# Tuning a nanobody against an HTH cro/C1-type protein

The target was an HTH cro/C1-type domain-containing protein from Rhodobacterales, and the sequence used may be just one domain of it. All structures and outcomes here were computed, with each mutation judged from a predicted complex and nothing measured.

Target: MKNAETSTNDKYPYAEIGRRLRVLRETTGMNKADYAAICGYNYTRYINWESGHRRMMPDDAIILCEKFGVTLDFIYRGIEAQLPHSLLIAMSSKPRDKATKMSNETPE

Starting nanobody (VHH): QVQLQESGGGLVQAGGSLRLSCAASGSGLGNAFFGWYRQAPGKQREFVAISLVRNDAYAGSVKGRFTISRDNAKNTVYLQMNSLEPEDTAVYYCNVALGLKVYWGQGTQVTVSA

Predicted complex (target, then binder):
């Protein structure tokens, strides 16, 4: 029986894992339904992982490692040292819609 | 820093095929995720396909008919569209995520006549 005797974060005990899952998904620009489908996840299970309500199991996390090149240490512990540099950069930015105020950006 | 140039759209009869291309310029694209999206008139932009590290993935409505491929030497992603249906009529966009930005092409019109 897992019971919260404290109110803080008792609904979302895995929020930091969920946040990293959300950042990875948002890097692709995909909504939750399409993303879960391409990963082979049941939709309800995926949204519970991303919110932090449930903890993603290692077999499911390995699918993300294979598809995206992330690591279990990143997913569960937030360790970024072993991620490819270009992936780390992509995940540190916020995806944008096609900008009505902006064209494609070319810094030069 | 990244520019995307789409090509290959046009008018085709139902049952036909088209191949879209998206040429990307810029640096640091090695692990970038390239995707194809489409937007029909009056509808929201929807996911079509994405090129992942080891495999590709598709929206259910196009699976088995469309194939994404990538030529890393040319920084170009392709969308082969077979067995086209009128419901595939849309502006098709490619995108790539890099750094702080998601970059979009300007789109190419695909029109499938009955």
């Amino acid at each position: 029986m897992k019971n919260a005797e404290t109110s803080t974060n008792d609904k979302y005990p895995y929020a930091e894992i969920g946040r990293r899952l959300r950042v990875l998904r948002e890097t692709t620009g995909m909504n939750k339904a399409d993303y879960a489908a391409i990963c082979g996840y049941n939709y309800t299970r995926y949204i519970n992982w991303e919110s932090g309500h449930r903890r993603m199991m290692p077999d499911d996390a390995i699918i993300l490692c294979e598809k995206f090149g992330v690591t279990l240490d990143f997913i569960y512990r937030g360790i970024e040292a072993q991620l490819p540099h270009s992936l780390l950069i992509a995940m540190s930015s916020k995806p944008r819609d096609k900008a009505t105020k902006m064209s494609n950006e070319t810094p030069e | 820093q990244v520019q995307l140039q789409e090509s290959g759209g046009g008018l085709v009869q139902a049952g036909g095929s088209l191949r879209l291309s998206c040429a990307a310029s810029g640096s640091g694209l090695g692990n970038a995720f390239f995707g194809w999206y489409r937007q029909a008139p009056g509808k929201q932009r929807e996911f079509v396909a994405i090129s992942l590290v080891r495999n590709d993935a598709y929206a259910g409505s196009v699976k088995g008919r469309f194939t994404i491929s990538r030529d890393n030497a040319k920084n170009t992603v392709y969308l082969q569209m077979n067995s086209l249906e009128p419901e595939d009529t849309a502006v098709y966009y490619c995108n790539v995520a890099l750094g702080l930005k998601v970059y979009w092409g300007q789109g190419t019109q695909v029109t499938v006549s009955a």

Residues are numbered sequentially along each chain, without an antibody numbering scheme.

The starting design sat on a largely helical surface. In CDR1, F33 rested against the target's F68 and L87. In CDR2, L52 and V53 met the target's K67 and F68, with a backbone hydrogen bond from V53 to K67. The binder's F47, I50 and A57 together covered the target's M30, D34 and I38, while framework Y37 hydrogen-bonded to the backbone of target T28. CDR3 reached the target's S93 and E105, the latter through a salt bridge from K101.

Each step was compared with the reference, the best design up to that point.

## 1. I50→N

The binder's I50, in CDR2, lay against the target's M30. Changing it to asparagine was predicted to weaken binding greatly, and the variant could not be placed reliably. A polar amide is probably a poor partner for methionine's greasy side chain.

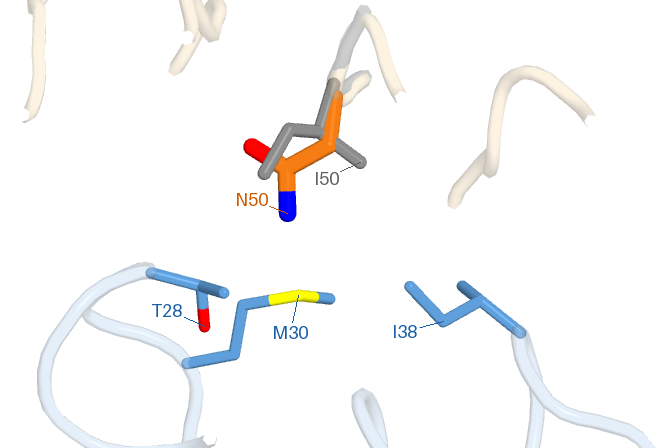
I50→N overlaid on the earlier pose near target T28, M30 and I38, with the old side chain gray, the new one orange and target residues blue. Throughout, dashed lines are the polar contacts of just the one model drawn; the text follows the consensus of the predictions, so the two can differ.

## 2. G99→L

In CDR3, G99 only grazed the target's I89, A90 and S93. With leucine there, the predicted effect was strongly negative, and no dependable pose emerged. The site may lack room for a side chain, or the loop may need glycine's backbone freedom.

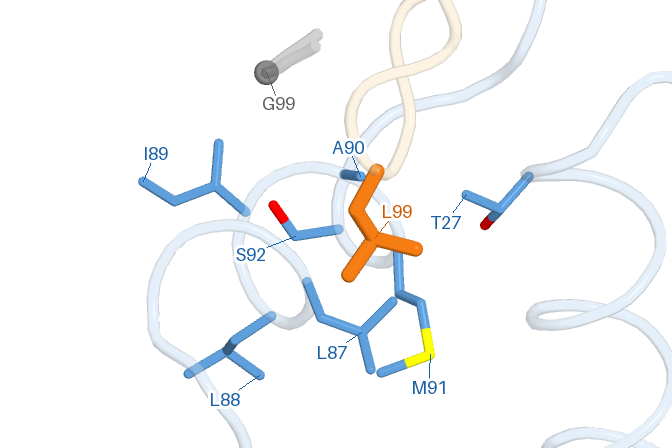
G99→L overlaid on the earlier pose, near target T27 and L87 to S92.

## 3. I50→H

Histidine was next to replace the isoleucine beside the target's M30. It was predicted to impair binding, and the pose was uncertain. Like asparagine, histidine brings polar atoms to a contact that seems to prefer hydrocarbon.

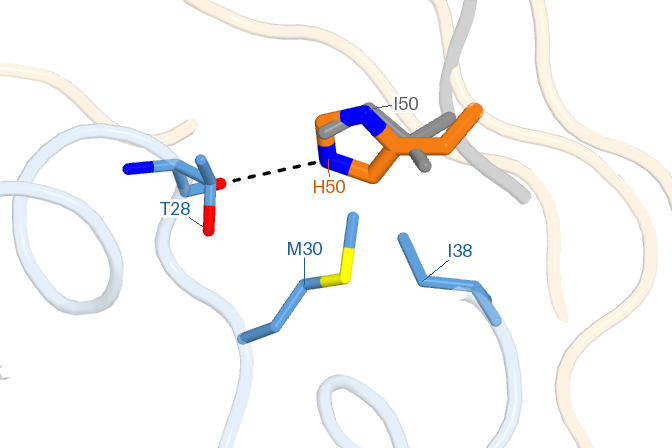
I50→H with target T28, M30 and I38.

## 4. G28→S

The binder's G28, in CDR1, had no consistent contact with the target. The serine variant was predicted to bind more weakly and had no trustworthy pose. Contacts do not explain this, though glycine may permit a loop shape that serine disfavors.

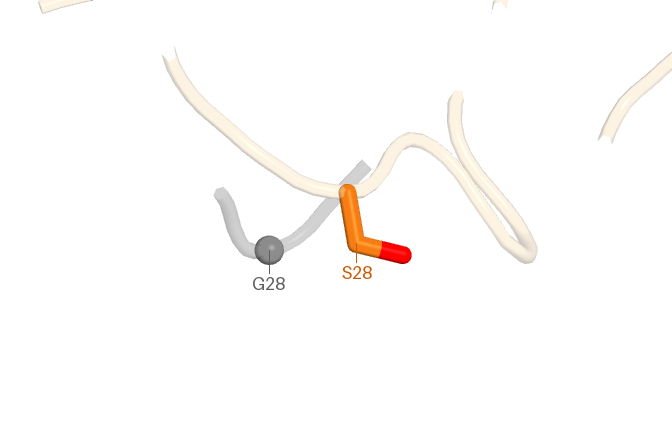
G28→S overlaid on the earlier pose, with no target residue near enough to draw.

## 5. F33→M

The ring of CDR1's F33 rested on the target's F68 and L87. Methionine was predicted to weaken binding sharply, leaving the arrangement of the complex unclear. It is hydrophobic too, so the site probably needs the shape of a broad, rigid ring as well.

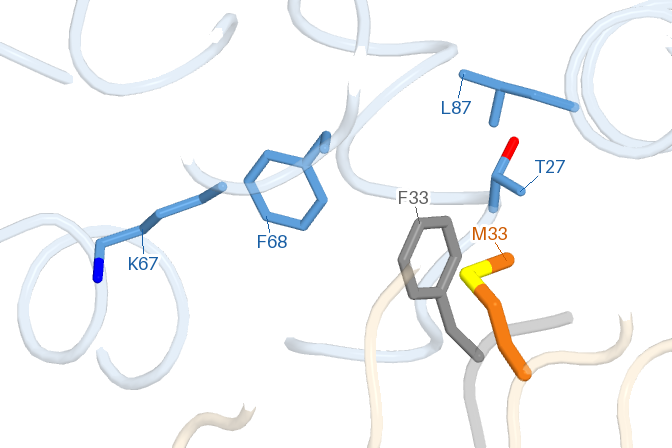
F33→M with target T27, K67, F68 and L87.

## 6. A97→I

A97, in CDR3, just brushed the target's T27. Isoleucine was predicted to impair binding severely, and no reliable pose was found. A light contact need not mean spare room: alanine's methyl group may have been all that fitted.

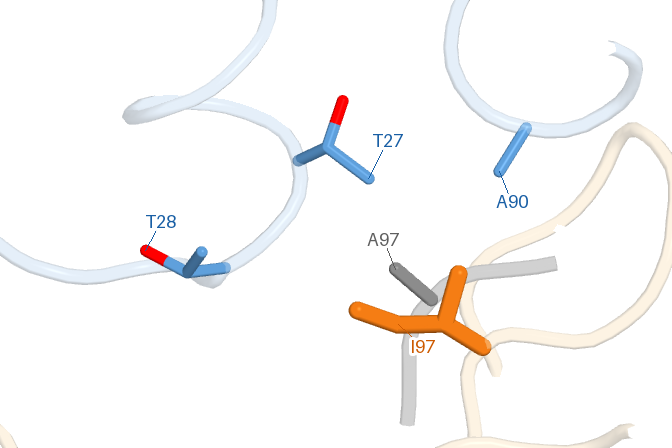
A97→I with target T27, T28 and A90.

## 7. F33→P

Proline replaced the phenylalanine that met the target's F68 and L87. The predicted effect was strongly negative, with no convincing placement of the binder. Proline has far less reach and restricts the backbone, and either property could have hurt.

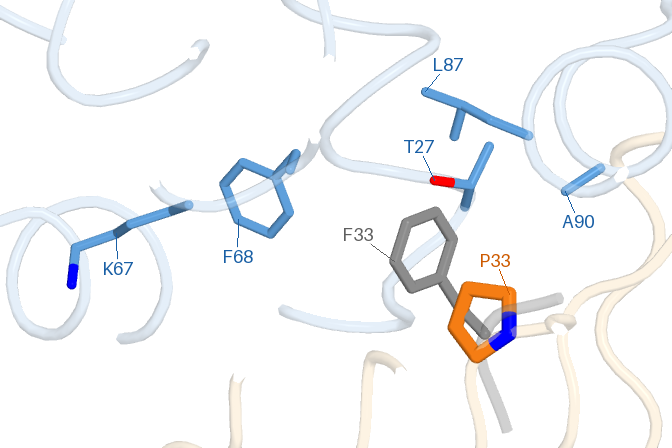
F33→P with target T27, K67, F68, L87 and A90.

## 8. F33→K

The same ring, against the target's F68 and L87, was exchanged for lysine. This variant was predicted to bind far more weakly, and its pose was unresolved. Besides losing the ring, it likely brought a charge into a nonpolar patch. The starting design remained the reference.

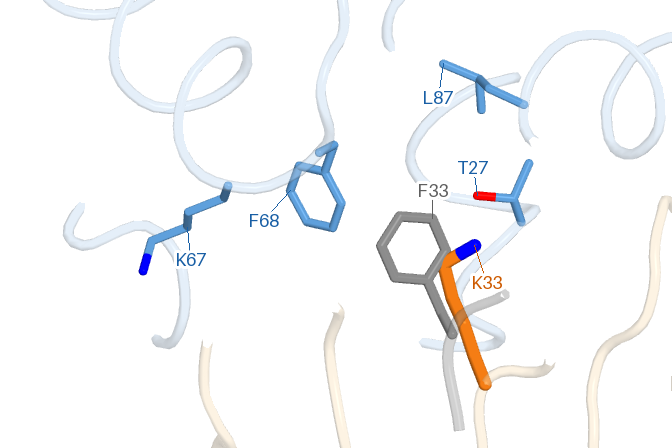
F33→K with target T27, K67, F68 and L87.

## 9. R54→L

R54, in CDR2, made only glancing contact with the target's E66 and K67. Leucine was predicted to strengthen binding, and this variant became the reference.

L54 lay against the target's G69, and the pose shifted, bringing the binder's N31 onto target I89 and F33 onto target T28. Removing a positive charge near K67 may have helped, as may the contacts gained elsewhere. One mutation can reseat a binder well beyond its own site.

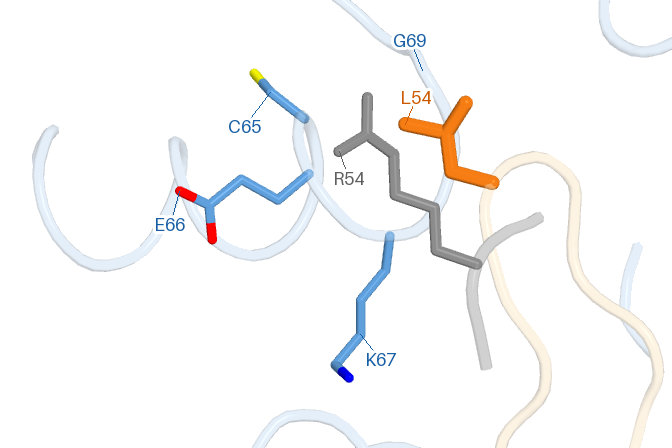
R54→L with target C65, E66, K67 and G69.

## 10. V53→P

The neighboring V53 leaned on the target's F68. The proline variant was predicted to bind more tightly, so it was carried forward together with L54.

P53 touched the same residue, so its contacts do not account for the gain. Proline may have steadied CDR2 in a suitable shape while keeping a nonpolar face toward F68.

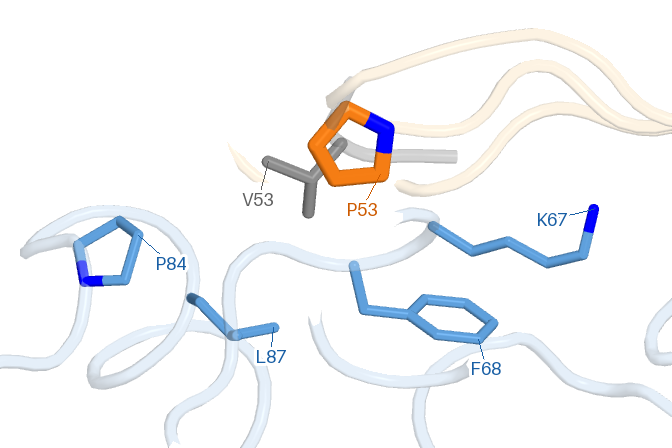
V53→P with target K67, F68, P84 and L87.

## 11. L100→H

In the reference, CDR3's L100 now lay against the target's E26. Histidine was predicted to leave binding about the same and was not kept.

H100 met the target's S93, K94 and P95 and hydrogen-bonded to the backbone of S93. These contacts may merely have replaced the old one, since a hydrogen bond often gains little over those made with water.

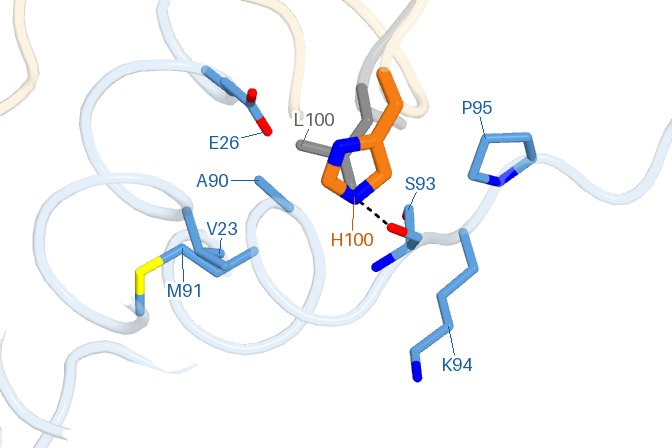
L100→H with nearby target residues, including E26, S93, K94 and P95.

## 12. L100→E

Glutamate then replaced the leucine beside the target's E26. The predicted effect was roughly neutral, and the reference stood.

E100 touched the target's P95, while the binder's L52 lost its contact with target K67. With three very different side chains faring alike, position 100 probably contributed little specific recognition.

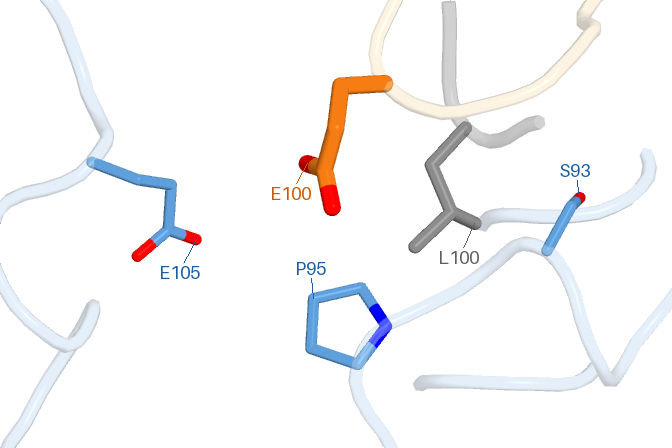
L100→E with target S93, P95 and E105, the old binder overlaid on the new pose.

## 13. L54→M

By now L54 rested against the target's E66 and K67. Methionine made no clear difference to predicted binding, so leucine stayed.

M54 spanned the target's E66 through G69 and formed a backbone hydrogen bond with K67. The wider contact brought no evident benefit, suggesting that either uncharged, hydrophobic side chain met this site's needs.

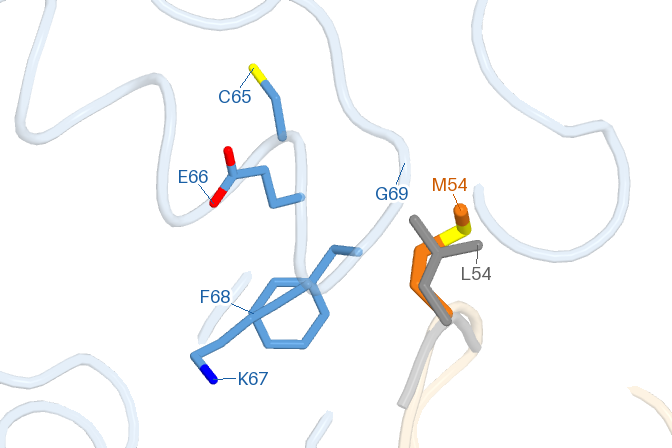
L54→M with target C65 through G69.

## 14. A97→L

The binder's A97 sat against the target's T28 in the reference. Leucine was predicted to weaken binding greatly, and the complex had no well-defined pose. Unlike isoleucine, it does not branch next to the backbone, so bulk was the likelier shared problem.

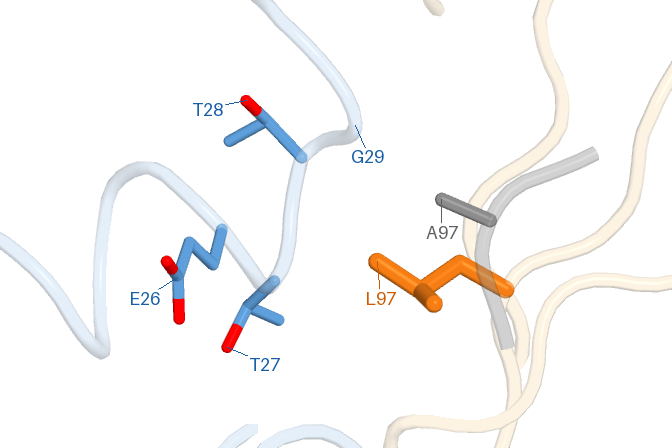
A97→L with target E26, T27, T28 and G29.

## 15. P53→M

P53, in contact with the target's F68, was changed to methionine. Predicted binding was essentially unchanged, and proline was retained.

M53 reached the target's S86 and L87 instead. Proline's rigidity was therefore not essential, and the longer side chain may have compensated by finding other partners.

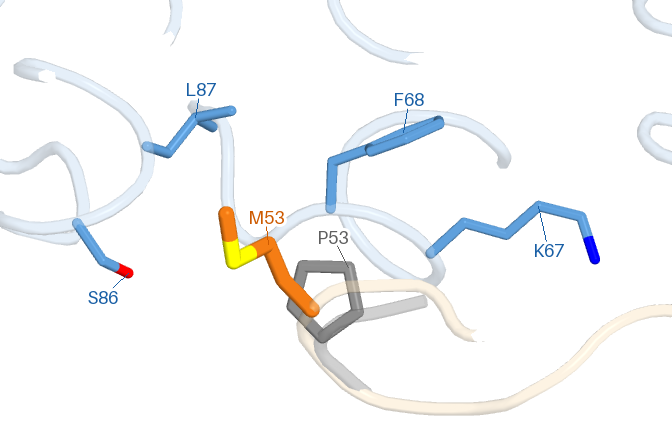
P53→M with target K67, F68, S86 and L87.

## 16. A57→G

A57, in CDR2, rested on the target's I38. Trimming it to glycine was predicted to improve binding, and the variant became the new reference.

G57 only skimmed I38, so added contact at this site was not the reason. Losing the methyl group may have eased crowding or let the backbone relax.

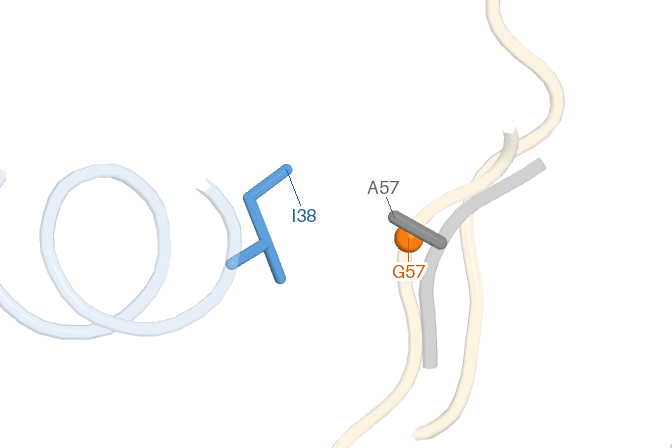
A57→G with target I38.

## 17. F33→P

Proline was tried again at F33, which now contacted the target's T27 and T28 as well as F68 and L87. It was predicted to impair binding severely, with no credible pose. The three retained mutations had apparently not relieved the dependence on this ring.

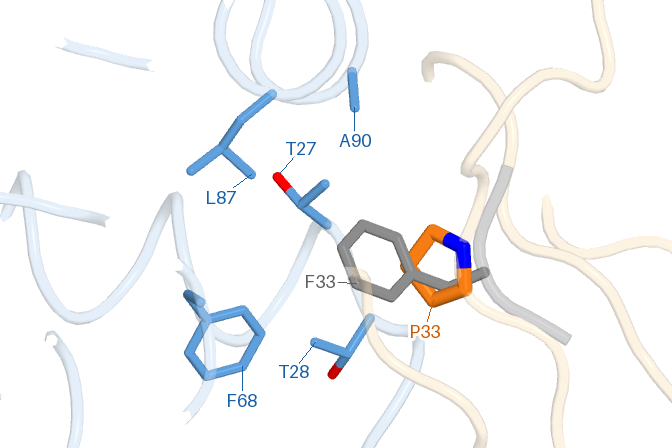
F33→P overlaid on the earlier pose, near target T27, T28, F68, L87 and A90.

## 18. A97→V

Valine replaced the alanine lying against the target's T28. The variant was predicted to bind far more weakly and could not be positioned with confidence. Even two extra carbons seemed too many, in line with isoleucine and leucine.

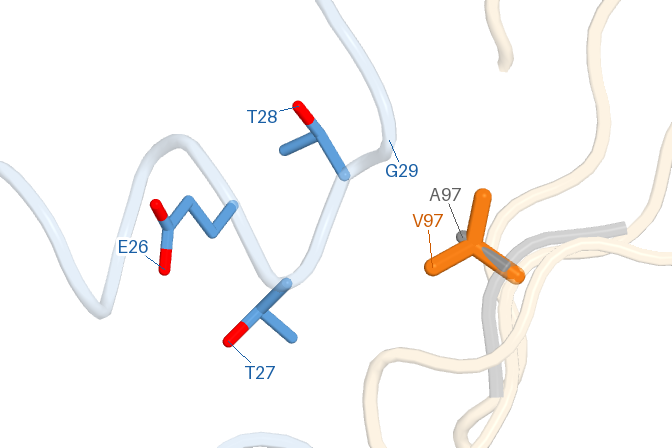
A97→V overlaid on the earlier pose, near target E26 through G29.

## The resulting design

The best design was the reference from step 16, carrying V53→P, R54→L and A57→G, all in CDR2. It was predicted to bind far more tightly than the start, and its interface was modelled with confidence.

Final nanobody: QVQLQESGGGLVQAGGSLRLSCAASGSGLGNAFFGWYRQAPGKQREFVAISLPLNDGYAGSVKGRFTISRDNAKNTVYLQMNSLEPEDTAVYYCNVALGLKVYWGQGTQVTVSA

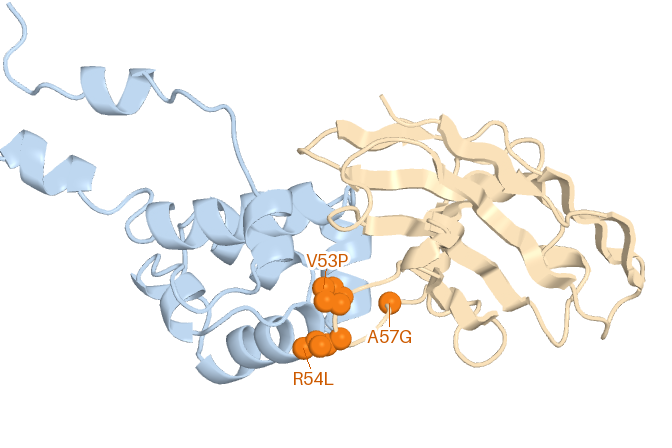
The final complex, with the target pale blue, the binder pale orange and the mutated side chains as orange spheres.

## What this target wants from a binder

The predictions favor a nonpolar core. Phenylalanine at binder position 33 covered the target's T27, T28, F68 and L87, and methionine, proline and lysine could not stand in for it. Isoleucine at 50, against target T28 and M30, was preferred to polar replacements. The binder's F47, never mutated, extended this surface over target M30, D34 and I38.

Along the target's E66 to F68, the predictions favor proline or methionine at binder position 53, and leucine or methionine over arginine at 54. In the final model, the binder's L52 also lay on this stretch, while L54 and N55 hydrogen-bonded to the backbone of K67 and E66 respectively.

Elsewhere they favor small residues in the binder: alanine at 97, against the target's T28, and glycine at 28, 57 and 99. Position 100 tolerated varied chemistry without gain. The changes to avoid are removing the ring at 33, making 50 polar, and adding bulk at 97 or 99 just because their contacts look light.